# A minibinder against the sheet and loop of a Nudix hydrolase domain

A tryptophan sits on a strand of the target, a Nudix hydrolase domain-containing protein from Bacteria candidate phyla, offering a broad ring for packing and an NH for hydrogen bonding. The site around it includes hydrophobic strand residues, an arginine and a glutamate-rich loop. The binder is a 66-residue minibinder that meets this surface with two helices.

Target sequence: MEIMNTTILIIGVVKKDNQVLLRKKLPGAGPYKELWYLFGGKIELEKEAPEEIIQKTIKEQAGIDVKMTQRFGWDTEIKPNEQGVETFYLYLDTLCEYISGELKPGPGIFYLEWADIEKLREYKLNPPSKKLFRRIGYLKD

Starting binder: NERLEKMQRGYRELVRLVLRAAARFAAAGERNFPIEDHLRWPREVLAELQPDIARRVAAERARRGQ

Predicted complex (target, then binder):
Amino acid sequence: MEIMNTTILIIGVVKKDNQVLLRKKLPGAGPYKELWYLFGGKIELEKEAPEEIIQKTIKEQAGIDVKMTQRFGWDTEIKPNEQGVETFYLYLDTLCEYISGELKPGPGIFYLEWADIEKLREYKLNPPSKKLFRRIGYLKD
Amino acid sequence: NERLEKMQRGYRELVRLVLRAAARFAAAGERNFPIEDHLRWPREVLAELQPDIARRVAAERARRGQ
Repeated sequence: MEIMNTTILIIGVVKKDNQVLLRKKLPGAGPYKELWYLFGGKIELEKEAPEEIIQKTIKEQAGIDVKMTQRFGWDTEIKPNEQGVETFYLYLDTLCEYISGELKPGPGIFYLEWADIEKLREYKLNPPSKKLFRRIGYLKD
Repeated sequence: NERLEKMQRGYRELVRLVLRAAARFAAAGERNFPIEDHLRWPREVLAELQPDIARRVAAERARRGQ
């Protein structure tokens, strides 16, 4: 049986004016655990529509209300998951416009920060987020 | 190319997941609105991913002289 472990993630670029919202996970050991991330939720196609998942995920992780307004396309990656199993990832990338609310870090979130789009090169971004920002023109380096 | 083979397997698994979801909605009699909300975008992505993989396979064969 040719099973490839496969995960679909919906990714949210949360935008407010000329800023995007970034997150840091809780601190871990080592110097390379200070990367900044976007928001993402796992999709199970039988359960929830992609738009519902990302809006709910951002509310849970950042405490704010957003509306998914655009698709930024897709990307793929092959890498080990949290259990070390090599996994095919499909990323569905979205724009999520800020509506209301104050930032409130959810479970697993250490920091939330509005980053000026023009200053994104100053952030140590995780590789998929960096690739996405380059593709949509927000990161010019 | 081992990476291309893994991409092809990943693509096949994505197709299987979409078909399974569609079959479950159809069996439950909920084939209209929930199916479109859940599956239209993944289906569109698969339609784009398939030719991307095919193009990569063709390029690899050309490098090998096949």

However plausible, all structures and binding effects here are computed predictions, not measurements.

At the start, binder helix 1 sets L14 among target T6, I8, F88 and L90, and reaches target E46 with R20 and R24. Helix 2 lays W41 and V45 across the sheet and surrounds the tryptophan, target W74, with E48, L49 and D52. Each mutant is built on the reference, the best design so far, and compared with it. Substitutions are always in the binder, and target residues are marked as such.

## The tryptophan and the hydrophobic strands

Due to R12Q/R40Q/E48D, the predicted interaction is undermined. Binder E48 accepts a hydrogen bond from target W74, whereas aspartate, one carbon shorter, only rests against the ring. V45 also loses target L92. Q40 removes a positive charge beside target R71 and Q12 reaches target M1, but these apparent gains evidently do not compensate.

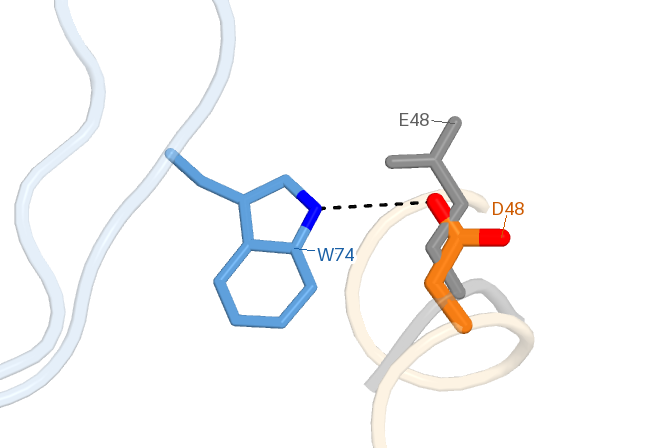
E48D beside target W74, with the old side chain in gray, the new one in orange and the target's residues in blue. Dashes in these pictures mark polar contacts in a single prediction; the discussion ignores those that don't recur across predictions.

The predicted outcome of L14S/V18I/V45M is a large loss of binding. The mutant cannot be placed reliably on the target, so only the old contacts offer clues. Serine is probably too small and polar to fill the space of L14, and methionine may fit poorly where V45 meets target W74, L90 and L92.

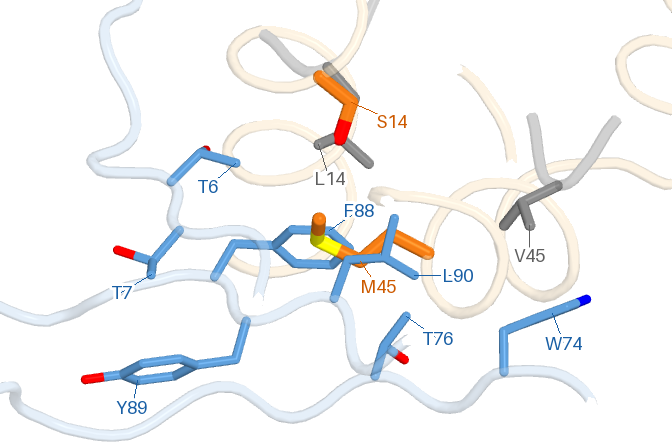
L14S and V45M overlaid on the reference pose, near target T6, W74, F88 and L90.

## The acidic loop and the edges of the sheet

Benchmarked against the reference, the R9Q/R24E/L39Q mutant ranks far lower for predicted binding. No dependable complex emerges. R24 forms a salt bridge with target E46 in the reference, so a glutamate there would turn attraction into repulsion. The contacts of R9 with target E2 and of L39 with target L45 are also at risk.

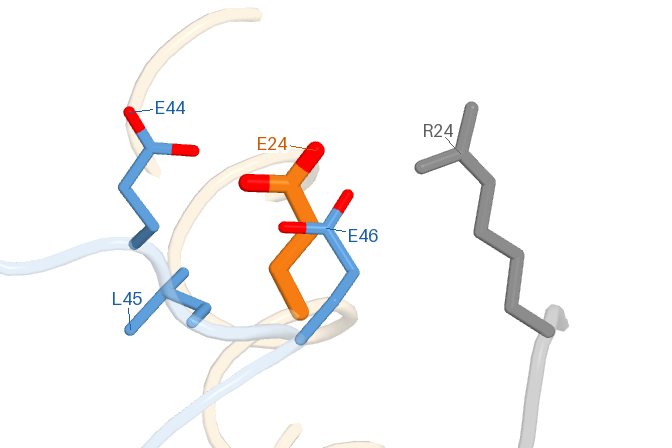
R24E overlaid on the reference pose, facing target E44, L45 and E46.

With R20K/E48L/L49M, the binder is expected to hold the target far less avidly, and its position becomes uncertain. Lysine keeps the charge that R20 offers target E46, and methionine keeps position 49 hydrophobic. The sharpest chemical change is E48L, whose side chain cannot hydrogen bond to target W74, though its effect is not isolated.

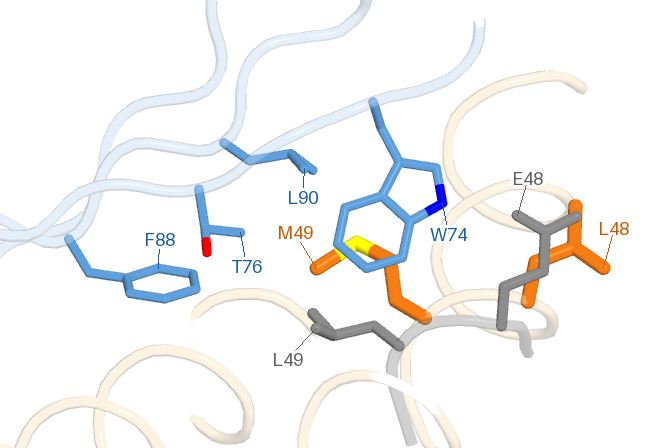
L49M and E48L with target W74, T76, F88 and L90.

Here is what N1S/H38R/D52E does to this binder: it leaves predicted affinity about unchanged. R38 trades the histidine's hydrogen bond to the backbone of target L45 for one to target K47, still leaning on target E48 and A49. E52 lies against target W74 as D52 does, position 1 stays free, and V18 picks up target L45. The exchanges look even, and the starting design remains the reference.

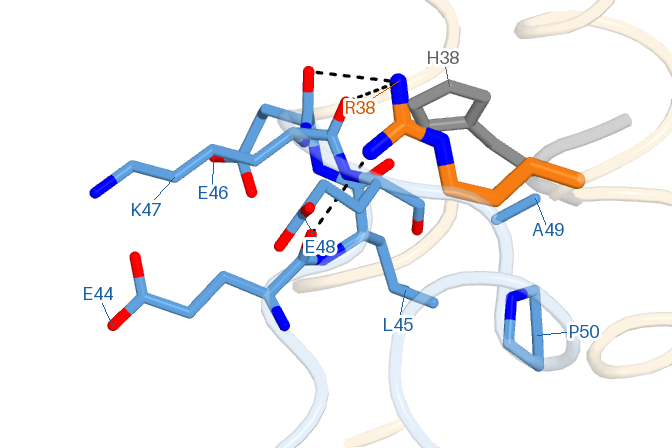
H38R alongside target residues E44 to P50.

In silico, the affinity of the Y11M/R12G/R40H mutant declines steeply relative to the reference. The mutant has no well-defined placement, and the old contacts explain little: Y11 only grazes target F88, R12 has no lasting partner, and R40 sits near the like-charged target R71. Glycine may destabilize helix 1, since its flexible backbone makes a helix costlier to form.

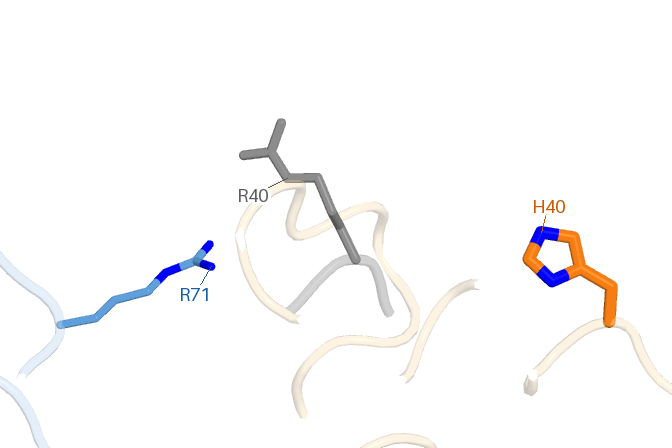
R40H overlaid on the reference pose, next to target R71.

Due to R12K/V18I/E48R, the modelled interaction is severely undermined, leaving no trustworthy arrangement of the chains. R12K and V18I are conservative changes at positions with little or no contact. Suspicion therefore falls on E48R, because an arginine side chain donates hydrogen bonds and cannot accept one from target W74.

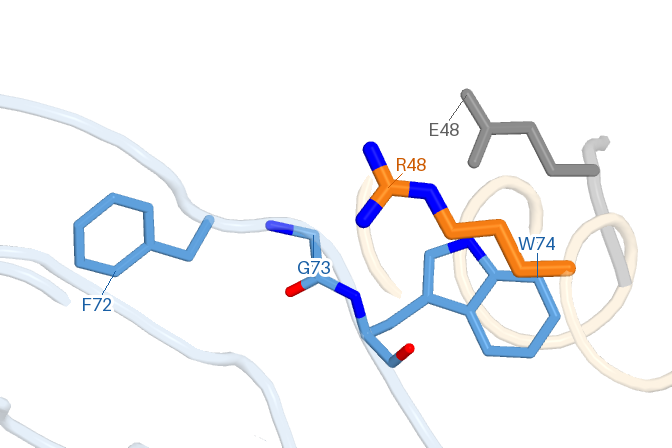
E48R overlaid on the reference pose, with target F72, G73 and W74.

## The two helices over the sheet

The computed outcome of I35L/P51A/E60D is a gain in binding. None of these helix 2 positions holds a stable contact with the target before or after, yet L49 now reaches target F88. Proline disrupts helical hydrogen bonding, so A51 may let the helix settle better, although no mutant tests it alone. All three substitutions pass into the new reference.

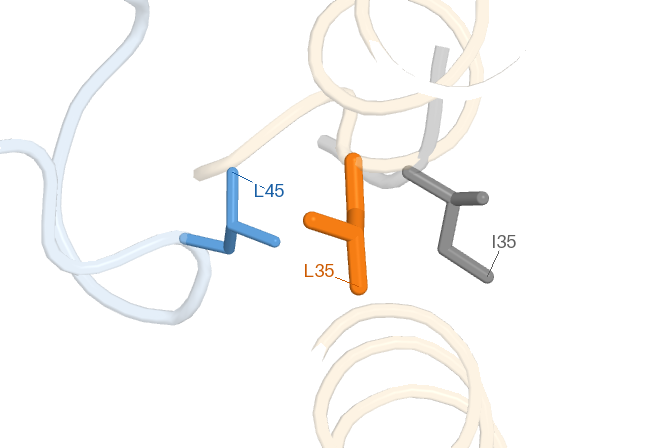
I35L shown with target L45.

Set against this reference, the E13F/L14Y/L17N mutant ranks far lower for predicted binding. F13 keeps the contact with target T6, but Y14 gives up target T6 and F88, retaining only target I8 and L90. Tyrosine may be too bulky here, while N17 brings a polar amide near target I8 and L45. Elsewhere, L39 leaves target L45 and L49 leaves target F88.

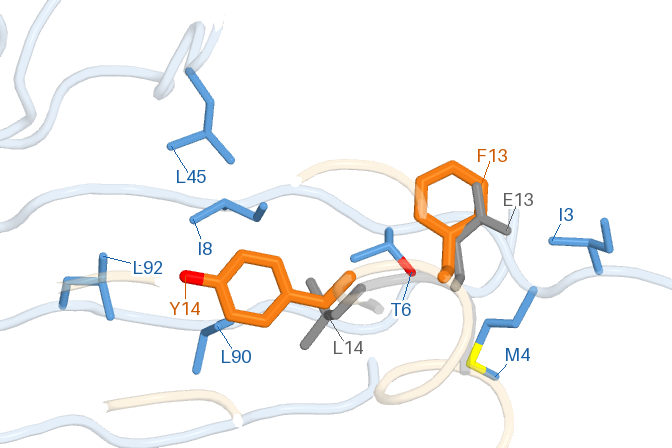
L14Y and E13F among target M4, T6, I8 and L90.

With R9A/L14I/P42L, the binder is predicted to bind more avidly. I14 preserves the leucine's contacts, and A9 gives up a salt bridge with target E2 that is apparently dispensable. Position 42 shifts from target L45 to target L92, and helix 2 sheds another proline.

The contacts with the target's loop also rearrange. Binder N32 hydrogen bonds to the backbone of target E46, and P34 meets target K47 and E48, while A21 and L39 release target L45 and H38 releases target A49. A reseated helix 2 is a plausible cause of the gain, but the credit belongs to the whole set, which is carried forward in the new reference.

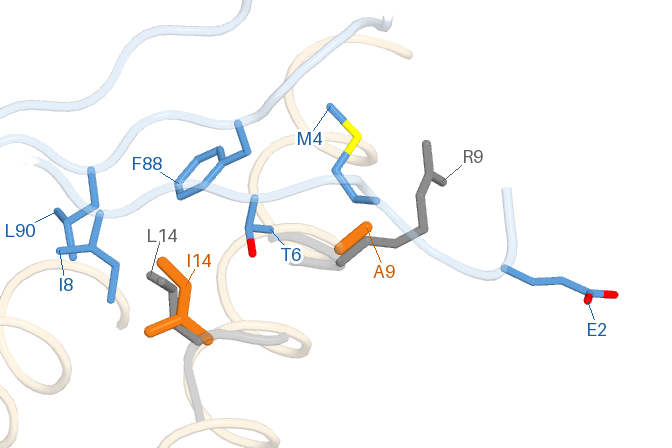
L14I and R9A with target E2, M4, T6, I8, F88 and L90.

## The target's N-terminal stretch and loop backbone

Here is what G10M/L17T/L35Y does: it sharply lowers predicted affinity, and no clear binding mode remains. G10 lies close to target M4, T6 and F88, where methionine may lack room. In the current reference, L35 rests on target L45 and shares a backbone-to-backbone hydrogen bond with it, a close approach that tyrosine could disturb.

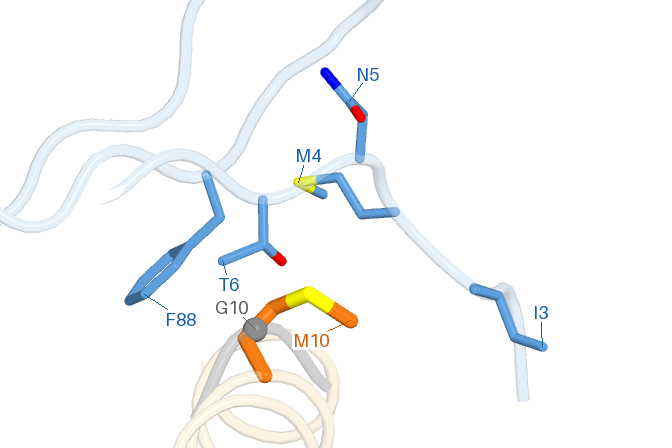
G10M near target M4, T6 and F88.

For M7R/L19R/H38R, computed affinity falls far below that of the reference. R7 still touches target F88 but brings charge to a hydrophobic contact, and R19 finds no steady partner. R38 moves its hydrogen bond from the backbone of target E48 to that of target K47 and no longer covers target I43 and L45. A21, F25 and N32 all lose target E46. Because H38R is tolerated in an earlier mutant, either its companions or the rearranged loop contacts may account for the difference.

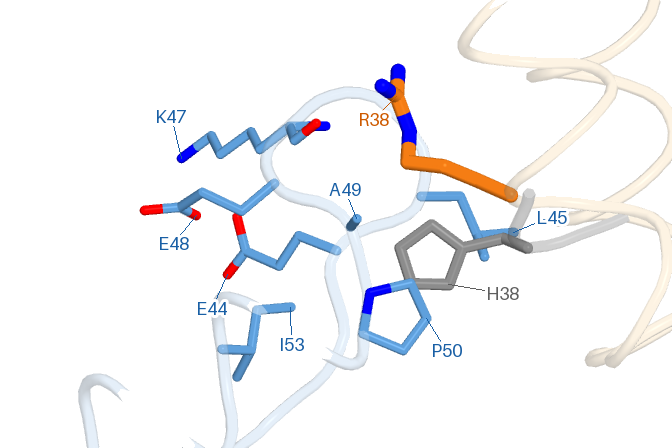
H38R with target L45, K47, E48, A49 and P50.

Due to G10P/F25Y/L42I, the predicted interaction is greatly weakened. P10 touches target M4 and F88, I42 adds target L45 to its contact with target L92, and D37 gains a salt bridge with target R71. However, Y25 and N32 lose target E46, P34 loses target K47, and proline probably strains helix 1. New contacts alone are a poor guide to the outcome.

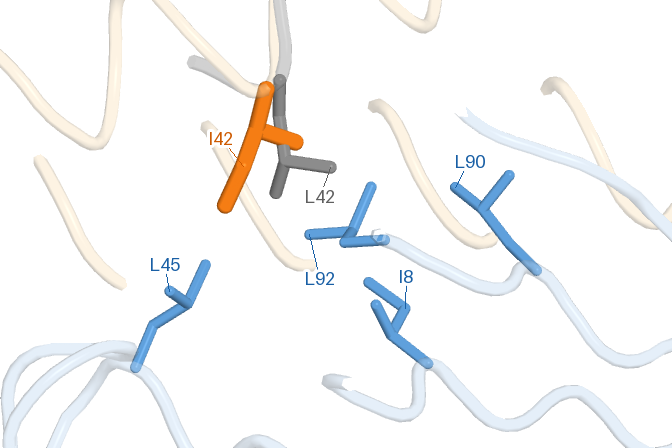
L42I among target I8, L45, L90 and L92.

## The polar rim and the hydrophobic centre

The expected outcome of L35I/E48K/D52E is a large loss of binding, with no credible bound structure. Isoleucine at 35 is the starting residue, and D52E appears earlier in a neutral mutant. That leaves E48K as the likeliest cause, since lysine cannot accept the hydrogen bond from target W74.

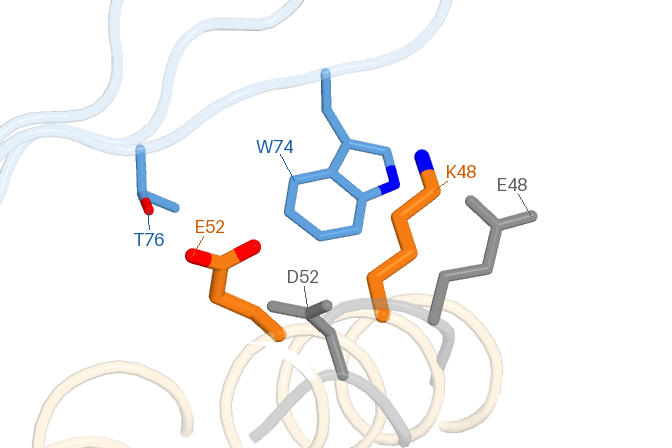
E48K and D52E overlaid on the reference pose, beside target W74 and T76.

Benchmarked against the reference, the E5L/E13L/E48N mutant ranks lower for modelled binding. L5 has no lasting contact, and L13 adds target M4 while keeping target T6. N48 stays against target W74 but lacks the hydrogen bond. Like aspartate, asparagine has an acceptor oxygen, which suggests that reach matters as well as chemistry.

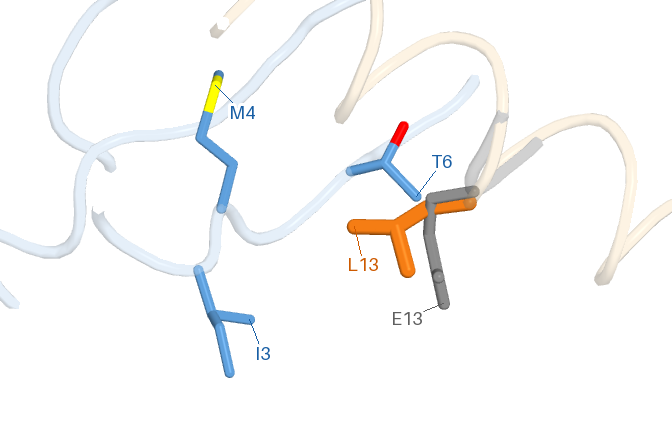
E13L with target I3, M4 and T6.

With E5D/L17F/L42Y, the binder is predicted to bind less avidly. Both rings find partners, F17 on target I8 and L45, and Y42 on target L45 and L92, while D5 finds none. Yet A21, F25 and N32 again part from target E46. The added bulk may nudge the binder away from that part of the loop.

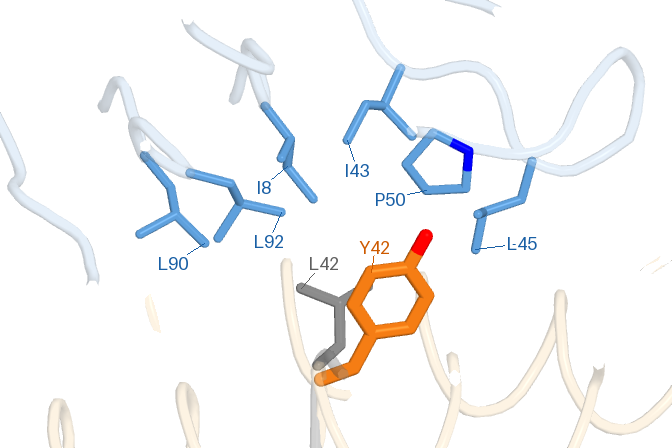
L42Y among target I8, I43, L45, P50, L90 and L92.

Here is what M7L/R24P/L42A does to the binder: it greatly lowers computed affinity. L7 moves from target F88 to target I78, and A42 no longer reaches target L92. P24 forfeits the salt bridge with target E46 and probably distorts helix 1, consistent with F25 and N32 losing target E46 and P34 losing target K47.

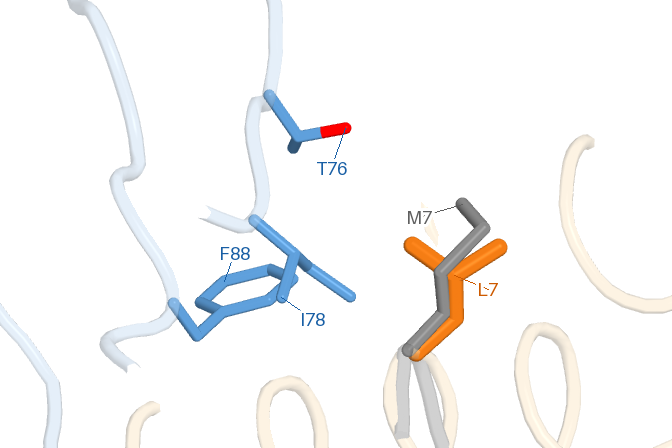
M7L beside target T76, I78 and F88.

In silico, the affinity of the E5R/E44K/E48M mutant drops far below that of the reference, and its placement is unresolved. K44 would face target R71 with a like charge in place of a salt bridge, and M48 lacks the carboxylate that engages target W74. E5 only brushes target M1, so its replacement probably matters less.

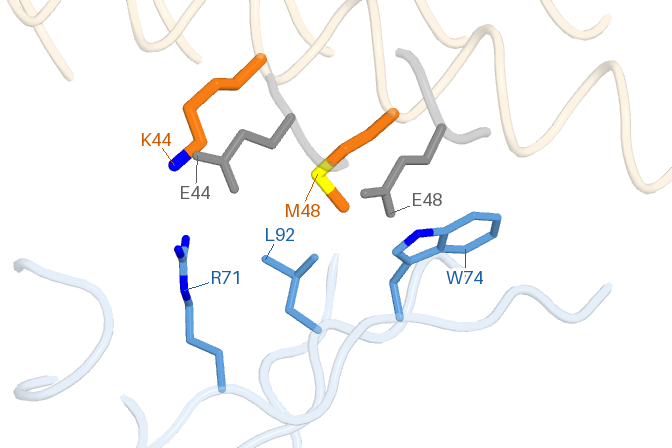
E48M and E44K overlaid on the reference pose, with target R71, W74 and L92.

## The interface as a whole

The best design combines I35L/P51A/E60D with R9A/L14I/P42L. It ranks far above the start for predicted binding, and its interface is modelled with confidence.

Final binder: NERLEKMQAGYREIVRLVLRAAARFAAAGERNFPLEDHLRWLREVLAELQADIARRVAADRARRGQ

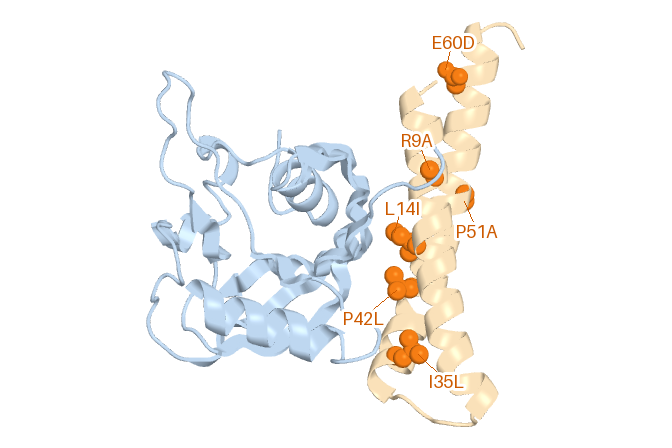
The final complex, with the target in pale blue, the binder in pale orange and the side chains that differ from the start as orange spheres.

Because the substitutions come in groups, lessons about single positions are inferences. On the sheet, the predictions favor medium-sized aliphatic side chains: isoleucine or leucine at binder position 14 for target I8, F88 and L90, leucine at 42 for target L92, and V45 and L49 beside target W74. M7 covers target F88, and W41, which is never varied, spans target I10, P50, R71, L92 and T94.

Around this centre they favor glutamate at binder position 48 to accept the hydrogen bond from target W74, as every mutant that replaces it fares worse. They also favor complementary charges, with E44 facing target R71 and R24 facing target E46, and a hold on the target's loop through F25, N32, P34, L35 and H38. The predictions argue against reversing those charges, putting small polar or bulky aromatic residues at 14 and 17, and placing proline in the middle of either helix.